Designing an antibody Fv against regulatory protein GemA

Target, GemA: MKQKRTSRRPVRQDSNREGMVRKLHVGRKQLGLEDADYRALLQRVTGKTSSTQCSEGELDLILKEMKRVGFKTSRPSGKPWVRKIYALWDDMGPLLRSGGTREALRAYVLRMTKVSAPEFLDETAGRKVIEGLKAWKKRLEVGDV

Starting Fv, with heavy chain (HC) and light chain (LC) each numbered sequentially: VH: EVQLLESGGDLIQPGGSLRLSCAASGVTFSNYEMSWVRQAPGKGLEWVSIINIFGDTYYADSVKGRFTISRDNSKNTLYLQMHSLRAEDTAVYYCARSEMVDAMDVWGKGTTVTVSS VL: DIVMTQSPSFLSASVGDRVTITCRASQGISSLLAWYQQKPGKAPKLLIQAASTLESGVPSRFSGSGSGTEFTLTISSLQPEDFATYYCQQYLDFPLTFGQGTKVEIK

Backbone model:
């Protein structure tokens, strides 16, 4: 037991553990993870299949992994160009050899704009991404197989 | 049956220039990114350059300013213009295709560039 | 630059052995990793895309796993035709980078 009485710092929120668990829940929904994919992520990062079994250190590792793959604590849906990007990408998925994964979209955005995910695009960079996806989609639909 | 065929490799002196070509068949060339990847004798693979479906080009630091990638979609041909060649440019040069942000699923046979005095 | 490190650099194994090759990325690359096989005097051949998706026509004894920074290629029962050098390659960002290769020899 290392942790003795610590001086009370201004803690704005719930206990650290409870705050982390809520962020995992938000991240799971934001990333669109179904139960199996979520359990696989937990197991890959921590060796455990439930967040209730994870220490705070393990929860932090899971949050870092979610952030690395695009989870943000703020809602991304407020930007119209971000919503358009995802809609275009989802429409293109069946035409792509990769199947249109979120990882591929983030890599495309990174290569084109140096921004790590669609959620961080400003309007100008967002329009560039949209025009690129439209042009790419049009080529795929013309039947150049 | 998609096929890529490189040509233009040669023996050349340091400081010389050479243009490699990669002819594509069995594919609509304009829908793919095209890369040059090289392999020095007895060494591993080194990415050299890529041109994406929009015509944007990217280069390895070792070749920037000396090499220029280009494509002619009407001829289904990829090019690599090489200038100021050095001994360390000696390699087999492969062309390869990929969808945007995807693995290189078709490779050519390679063409050999030897830079020697 | 994203550095890809393969381990081991060389291995020798018998027909029928399970062989595992690892690839480590210097930073997270999600699942954007490919595995290639190259036989002497031949061009590389794509085996696996997206860390775990087997290419059409590649024997099922090959499999891939991993995400983030740690990846493996497994050959469940090594065959004589699997004598080759194997490369991993990240395709998240430029410059595109390959591991240094793993040469597999059959005893």

All complexes described here are computer models, and every binding outcome is predicted from them rather than measured.

1. The starting Fv is our template, the design to beat. The swaps are HC D56G, LC S31T and LC D93H. HC Asp56 grazes GemA's Met112, LC Ser31 grazes its Glu103, and LC Asp93 touches its Leu110 and forms a salt bridge with its Lys114. (Residues without a chain label are always GemA's.) Is this change neutral for binding? Prediction: No, it's detrimental. No reliable pose emerges. Losing the salt bridge may contribute, but the three swaps cannot be separated.

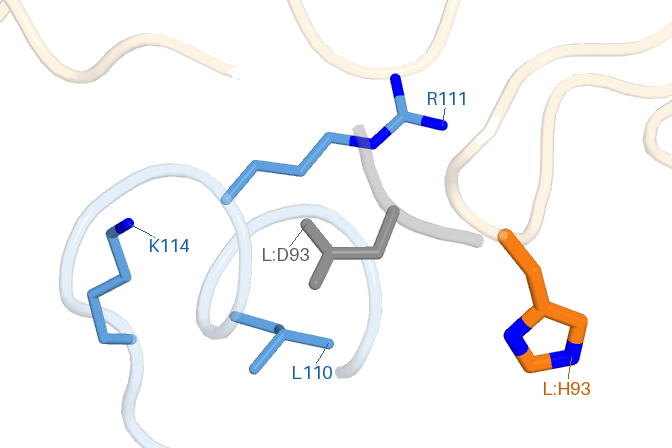
LC D93H near Leu110, Arg111 and Lys114, with the old side chain gray, the new one orange and target residues blue. Here and below, any dashes link polar atoms that lie close in one sampled model; a bond that most other predictions lack is treated as absent in the text.

2. Consider HC F54L, LC S31Y and LC L32P. HC Phe54 rests against Tyr108 and Gly132; LC Ser31 and LC Leu32 skim Glu103, the latter also Ala107. Is this variant a weaker or stronger partner? Prediction: Much weaker, it appears. Its placement is uncertain. Leucine gives up an aromatic face and proline may distort CDR-L1, so either could matter.

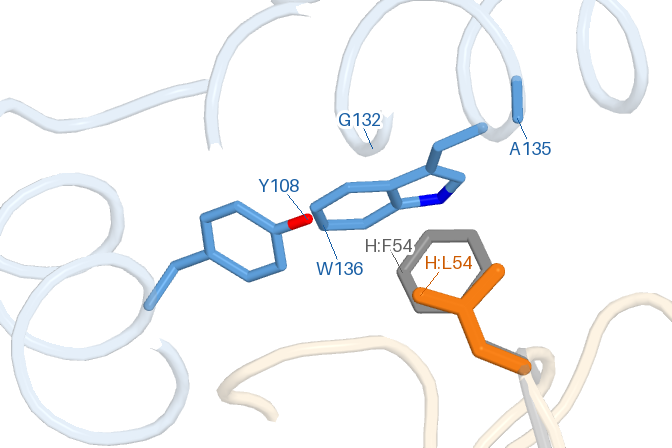
HC F54L, overlaid on the template's pose, near Tyr108, Gly132 and Trp136.

3. HC F54W, LC Y91H and LC L96Y come together. HC Phe54 lies on Tyr108 and Gly132, LC Tyr91 makes a backbone hydrogen bond with Arg111, and LC Leu96 brushes that arginine. What would you expect for binding? Prediction: Probably a large loss. The model finds no convincing arrangement. Two side chains grow, so crowding is one possibility.

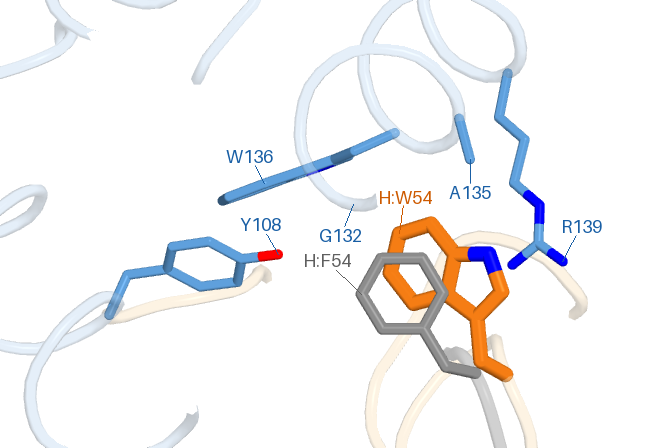
HC F54W, overlaid on the template's pose, near Tyr108, Gly132 and Trp136.

4. HC D105Y replaces a CDR-H3 aspartate that leans on Arg97, in a target loop. Is the swap neutral? Prediction: No, it's highly beneficial, and this design becomes the template. The tyrosine also contacts Arg97, and its ring plausibly gives arginine a broader surface to lie against. Elsewhere, HC Val101 gains Ala104, and HC Tyr32 takes over from HC Thr28 against Asp144.

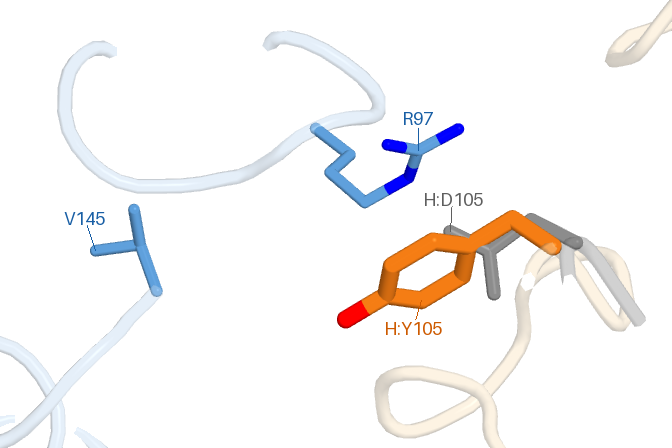
HC D105Y beside Arg97 and Val145.

5. Take LC E55A, LC Y91D and LC L96T. LC Glu55 forms a salt bridge with Arg97, while LC Tyr91 and LC Leu96 meet Arg111 through a backbone hydrogen bond and a light touch, respectively. Weaker partner or stronger? Prediction: Far weaker, it seems. No dependable pose results. The design gives up both a charge pair and hydrophobic bulk in CDR-L3, perhaps loosening its hold on both arginines.

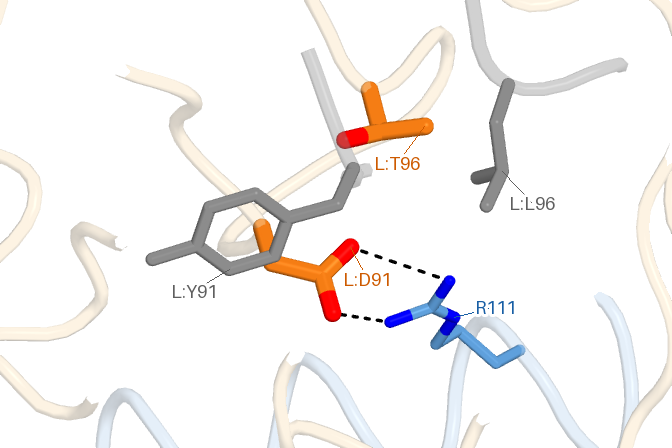
LC Y91D and LC L96T around Arg111.

6. LC L32F enlarges a CDR-L1 residue that sits against Glu103. What should that do to binding, if anything? Prediction: Probably weaken it greatly. The phenylalanine reaches Glu103, Ala104 and Ala107, and LC Ser30 gains a hydrogen bond to Glu103. However, HC Val101 loses Ala104, and LC Leu92 and LC Asp93 lose Leu110. The ring may wedge its neighbours away from this helix.

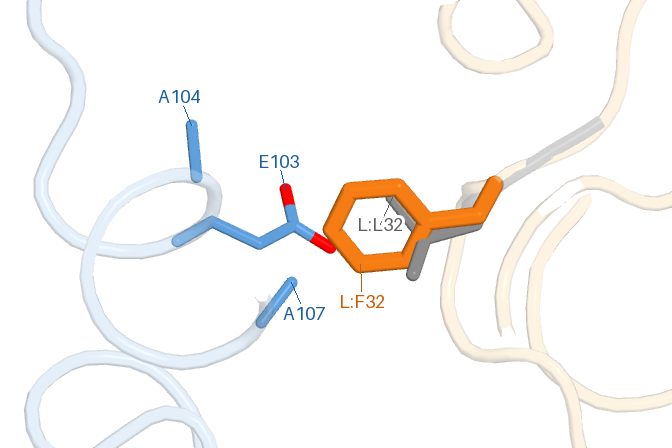
LC L32F near Glu103, Ala104 and Ala107, with the template overlaid on the variant's pose.

7. Here the swaps are HC I53Y, LC S30N and LC Q49E. HC Ile53 nestles against Trp136 and Arg139, making a backbone hydrogen bond with the latter. LC Ser30 contacts Glu103, and framework residue LC Gln49 grazes Arg97. Is the combination neutral? Prediction: No, it's very detrimental. The complex cannot be modelled with confidence. Tyrosine may be too bulky beside Trp136, though the other swaps could be responsible.

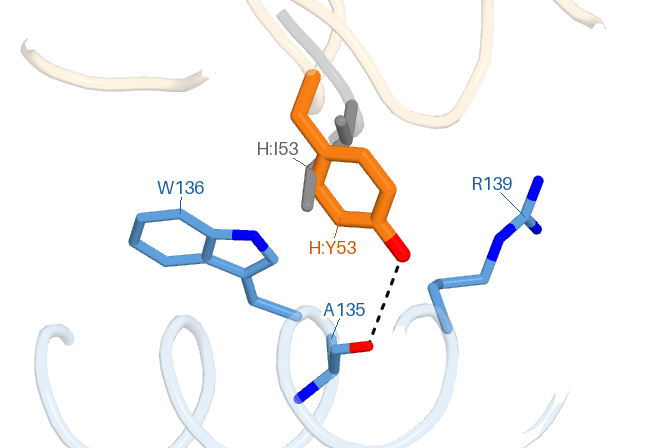
HC I53Y near Ala135, Trp136 and Arg139.

8. Consider HC T28I, HC F54Y and HC D102S. HC Thr28 skims Asp144; HC Phe54 lies against Tyr108, Met112 and Gly132; and HC Asp102 now only brushes Arg97 and Ser98. Is the variant a weaker or stronger partner? Prediction: Stronger, it appears, and all three swaps enter the template. HC Tyr54 keeps the ring's contacts and adds hydrogen bonds to Tyr108 and the Gly132 backbone. HC Ile28 settles against Asp144 and Val145, while HC Ser102 just grazes Arg97. The new hydroxyl and added hydrophobic contact are both plausible contributors, but neither is tested alone.

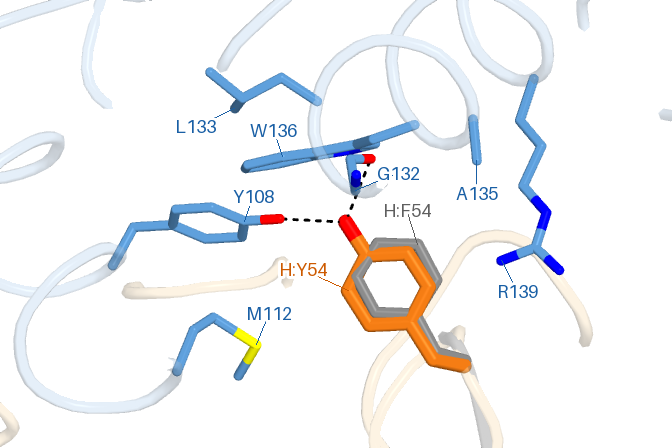
HC F54Y near Tyr108, Met112 and Gly132, with the previous template overlaid on the variant's pose.

9. This design combines HC V101A, HC Y105D and LC L92I. HC Val101 fits among Ala104, Ala107, Tyr108 and Arg111, and HC Tyr105 rests on Arg97. LC Leu92 touches Ala107 and Leu110 and makes a backbone hydrogen bond with Arg111. How would you expect binding to respond? Prediction: Probably with a steep drop. No trustworthy pose is found. Undoing design 4 likely hurts, and alanine may leave a gap against the helix.

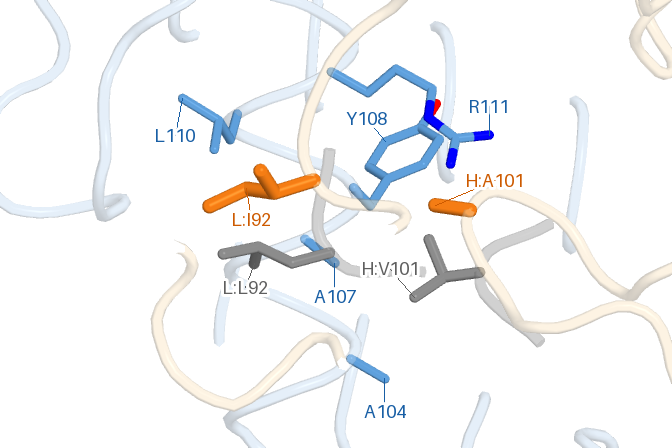
HC V101A and LC L92I along Ala104, Ala107, Tyr108, Leu110 and Arg111.

10. HC D56N neutralizes a CDR-H2 aspartate with no lasting target contact in this template. Does binding stay the same? Prediction: No, the swap is detrimental. The asparagine merely brushes Met112, so contacts do not explain the result. Design 1 also removes this charge, which might help hold the loop or attract GemA's basic surface.

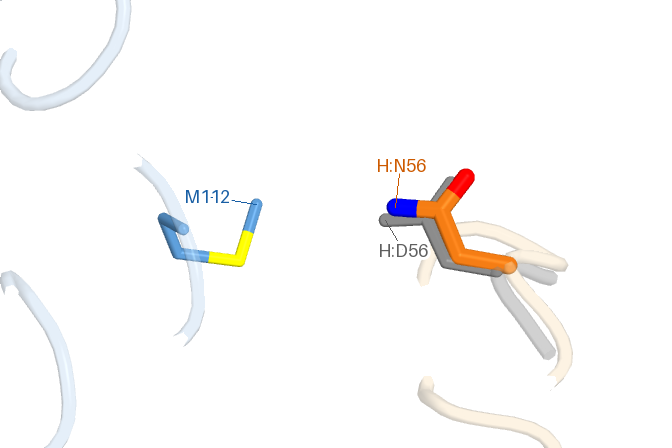
HC D56N beside Met112.

11. Take HC M100W, HC V101Y and LC L92N. HC Met100 lies against Tyr108 and Trp136, HC Val101 against the helix from Ala104 to Arg111, and LC Leu92 against Ala107 and Leu110, with its backbone bond to Arg111. Weaker or stronger? Prediction: Considerably weaker, it appears. The binding arrangement is unresolved. Two large rings may overfill the centre of the interface, while asparagine removes a hydrophobic surface.

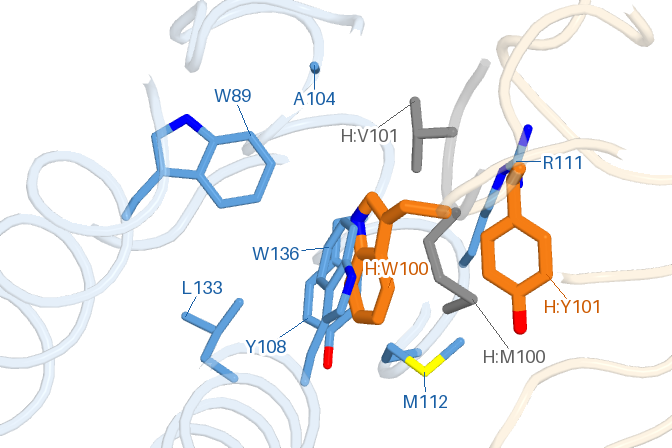
HC M100W and HC V101Y, overlaid on the template's pose, near Tyr108, Arg111 and Trp136.

12. HC M100H alone replaces the methionine touching Tyr108 and Trp136. What effect on binding would you expect? Prediction: Probably a major weakening. Histidine keeps both partners, and HC Glu99 gains a hydrogen bond to the Ser98 backbone. Yet packing is lost between HC Ile28 and Val145, HC Ile53 and Arg139, and HC Val101 and Ala104. Flexible, nonpolar methionine likely moulds to this aromatic site better than a rigid ring does.

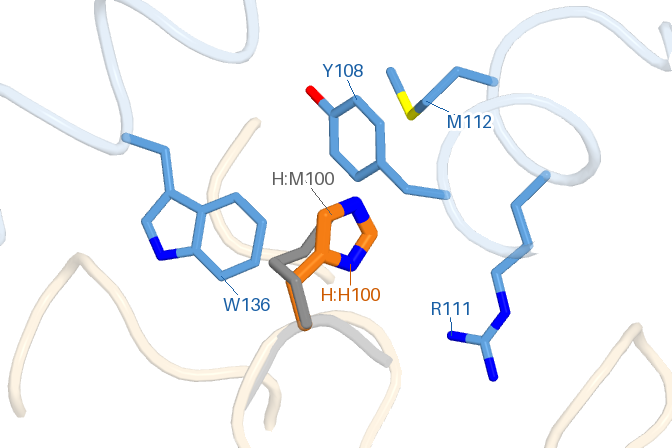
HC M100H near Tyr108, Met112 and Trp136.

13. HC I53V trims one carbon from the residue that contacts Trp136 and Arg139 and shares a backbone hydrogen bond with Arg139. Is that neutral? Prediction: No, it's detrimental. Valine only skims Arg139, the Trp136 contact and hydrogen bond disappear, and HC Ile28 loses Val145. Isoleucine's extra reach seems to help seat this loop.

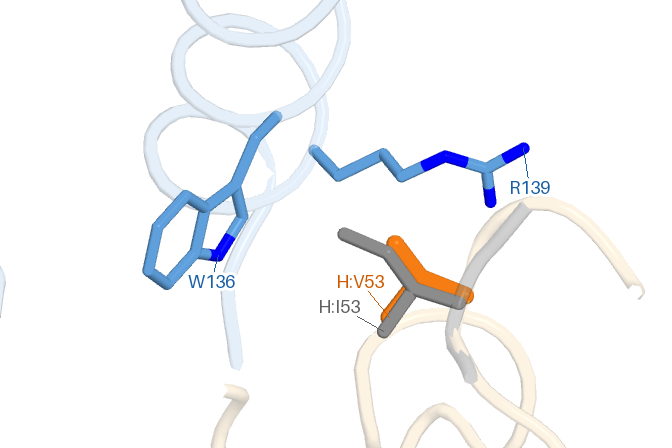
HC I53V beside Trp136 and Arg139.

14. The swaps are HC I28T, HC Y105D and LC L92I. HC Ile28 contacts Asp144 and Val145, HC Tyr105 contacts Arg97, and LC Leu92 lies on Ala107 and Leu110, with a backbone bond to Arg111. Does this make a weaker or stronger partner? Prediction: A far weaker one, apparently. HC Asp105 touches Arg97 and even forms a salt bridge with it, but HC Thr28 only grazes Gly143, and LC Ile92 keeps just faint contact with leucine's three partners. The charge pair seems not to repay the lost packing.

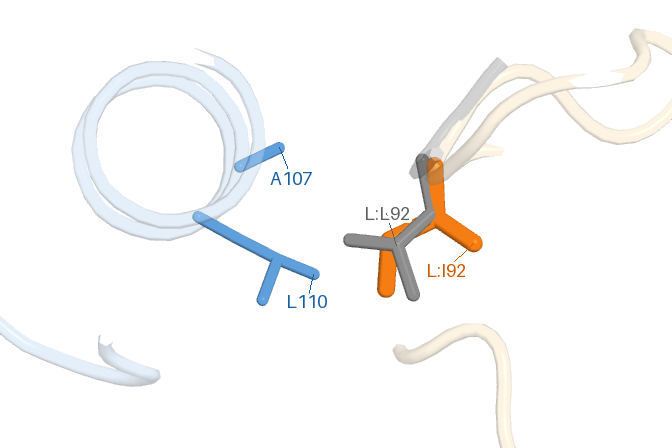
LC L92I beside Ala107 and Leu110.

15. HC Y54D replaces the tyrosine that rests on Tyr108, Met112 and Gly132 and hydrogen bonds to Tyr108 and the Gly132 backbone. What would you expect this to do to binding? Prediction: Probably weaken it sharply. Aspartate loses all those contacts and merely brushes Ala135 and Arg139. A short, charged side chain presumably cannot fill this largely nonpolar site.

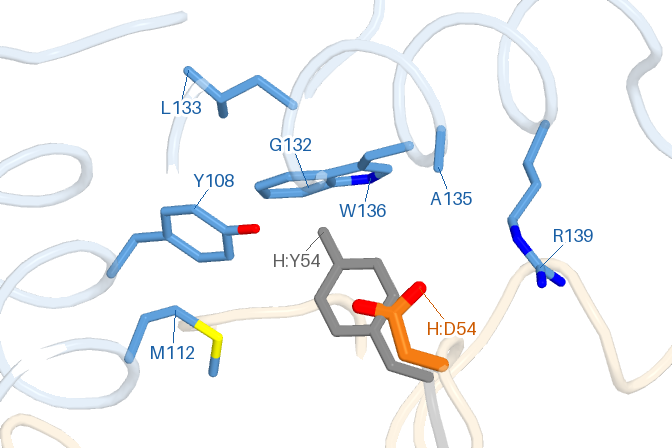
HC Y54D near Tyr108, Met112, Gly132, Ala135 and Arg139.

The best overall is design 8, carrying HC T28I, HC F54Y, HC D102S and HC D105Y. It has a confidently modelled interface and is predicted to bind far better than the starting Fv.

Final sequence: VH: EVQLLESGGDLIQPGGSLRLSCAASGVIFSNYEMSWVRQAPGKGLEWVSIINIYGDTYYADSVKGRFTISRDNSKNTLYLQMHSLRAEDTAVYYCARSEMVSAMYVWGKGTTVTVSS VL: DIVMTQSPSFLSASVGDRVTITCRASQGISSLLAWYQQKPGKAPKLLIQAASTLESGVPSRFSGSGSGTEFTLTISSLQPEDFATYYCQQYLDFPLTFGQGTKVEIK

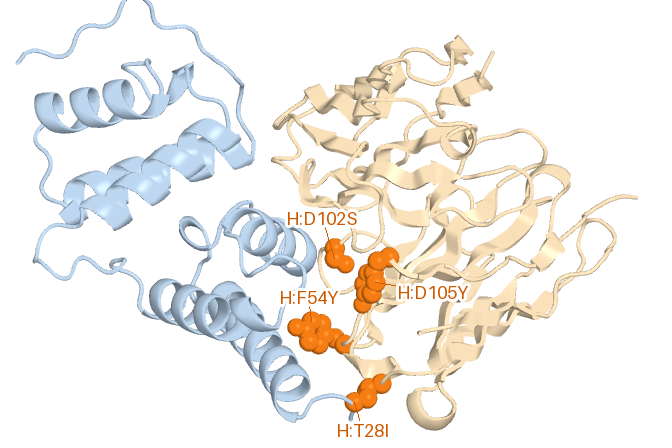
The final complex, with GemA pale blue, the Fv pale orange and side chains that differ from the start as orange spheres.

Against GemA, the predictions favor a close, mostly hydrophobic fit on the helices bearing Tyr108 and Trp136. That means isoleucine at HC 53, a hydrogen-bonding aromatic at HC 54, flexible methionine at HC 100 and leucine at LC 32. On the target's loops, they favor tyrosine at HC 105 against Arg97, and possibly isoleucine at HC 28 against Val145. HC Val101, LC Tyr91 and LC Leu92 look worth keeping, though they change only alongside other swaps. Salt bridges from HC Glu33 to Arg111 and LC Glu55 to Arg97 persist, but are not tested individually.

The predictions argue against shortening HC Ile53, placing aspartate at HC 54 or HC 105, neutralizing HC Asp56, and putting rings at HC 100 or LC 32. They favor side chains that fit without displacing their neighbours, even over ones that add contacts of their own.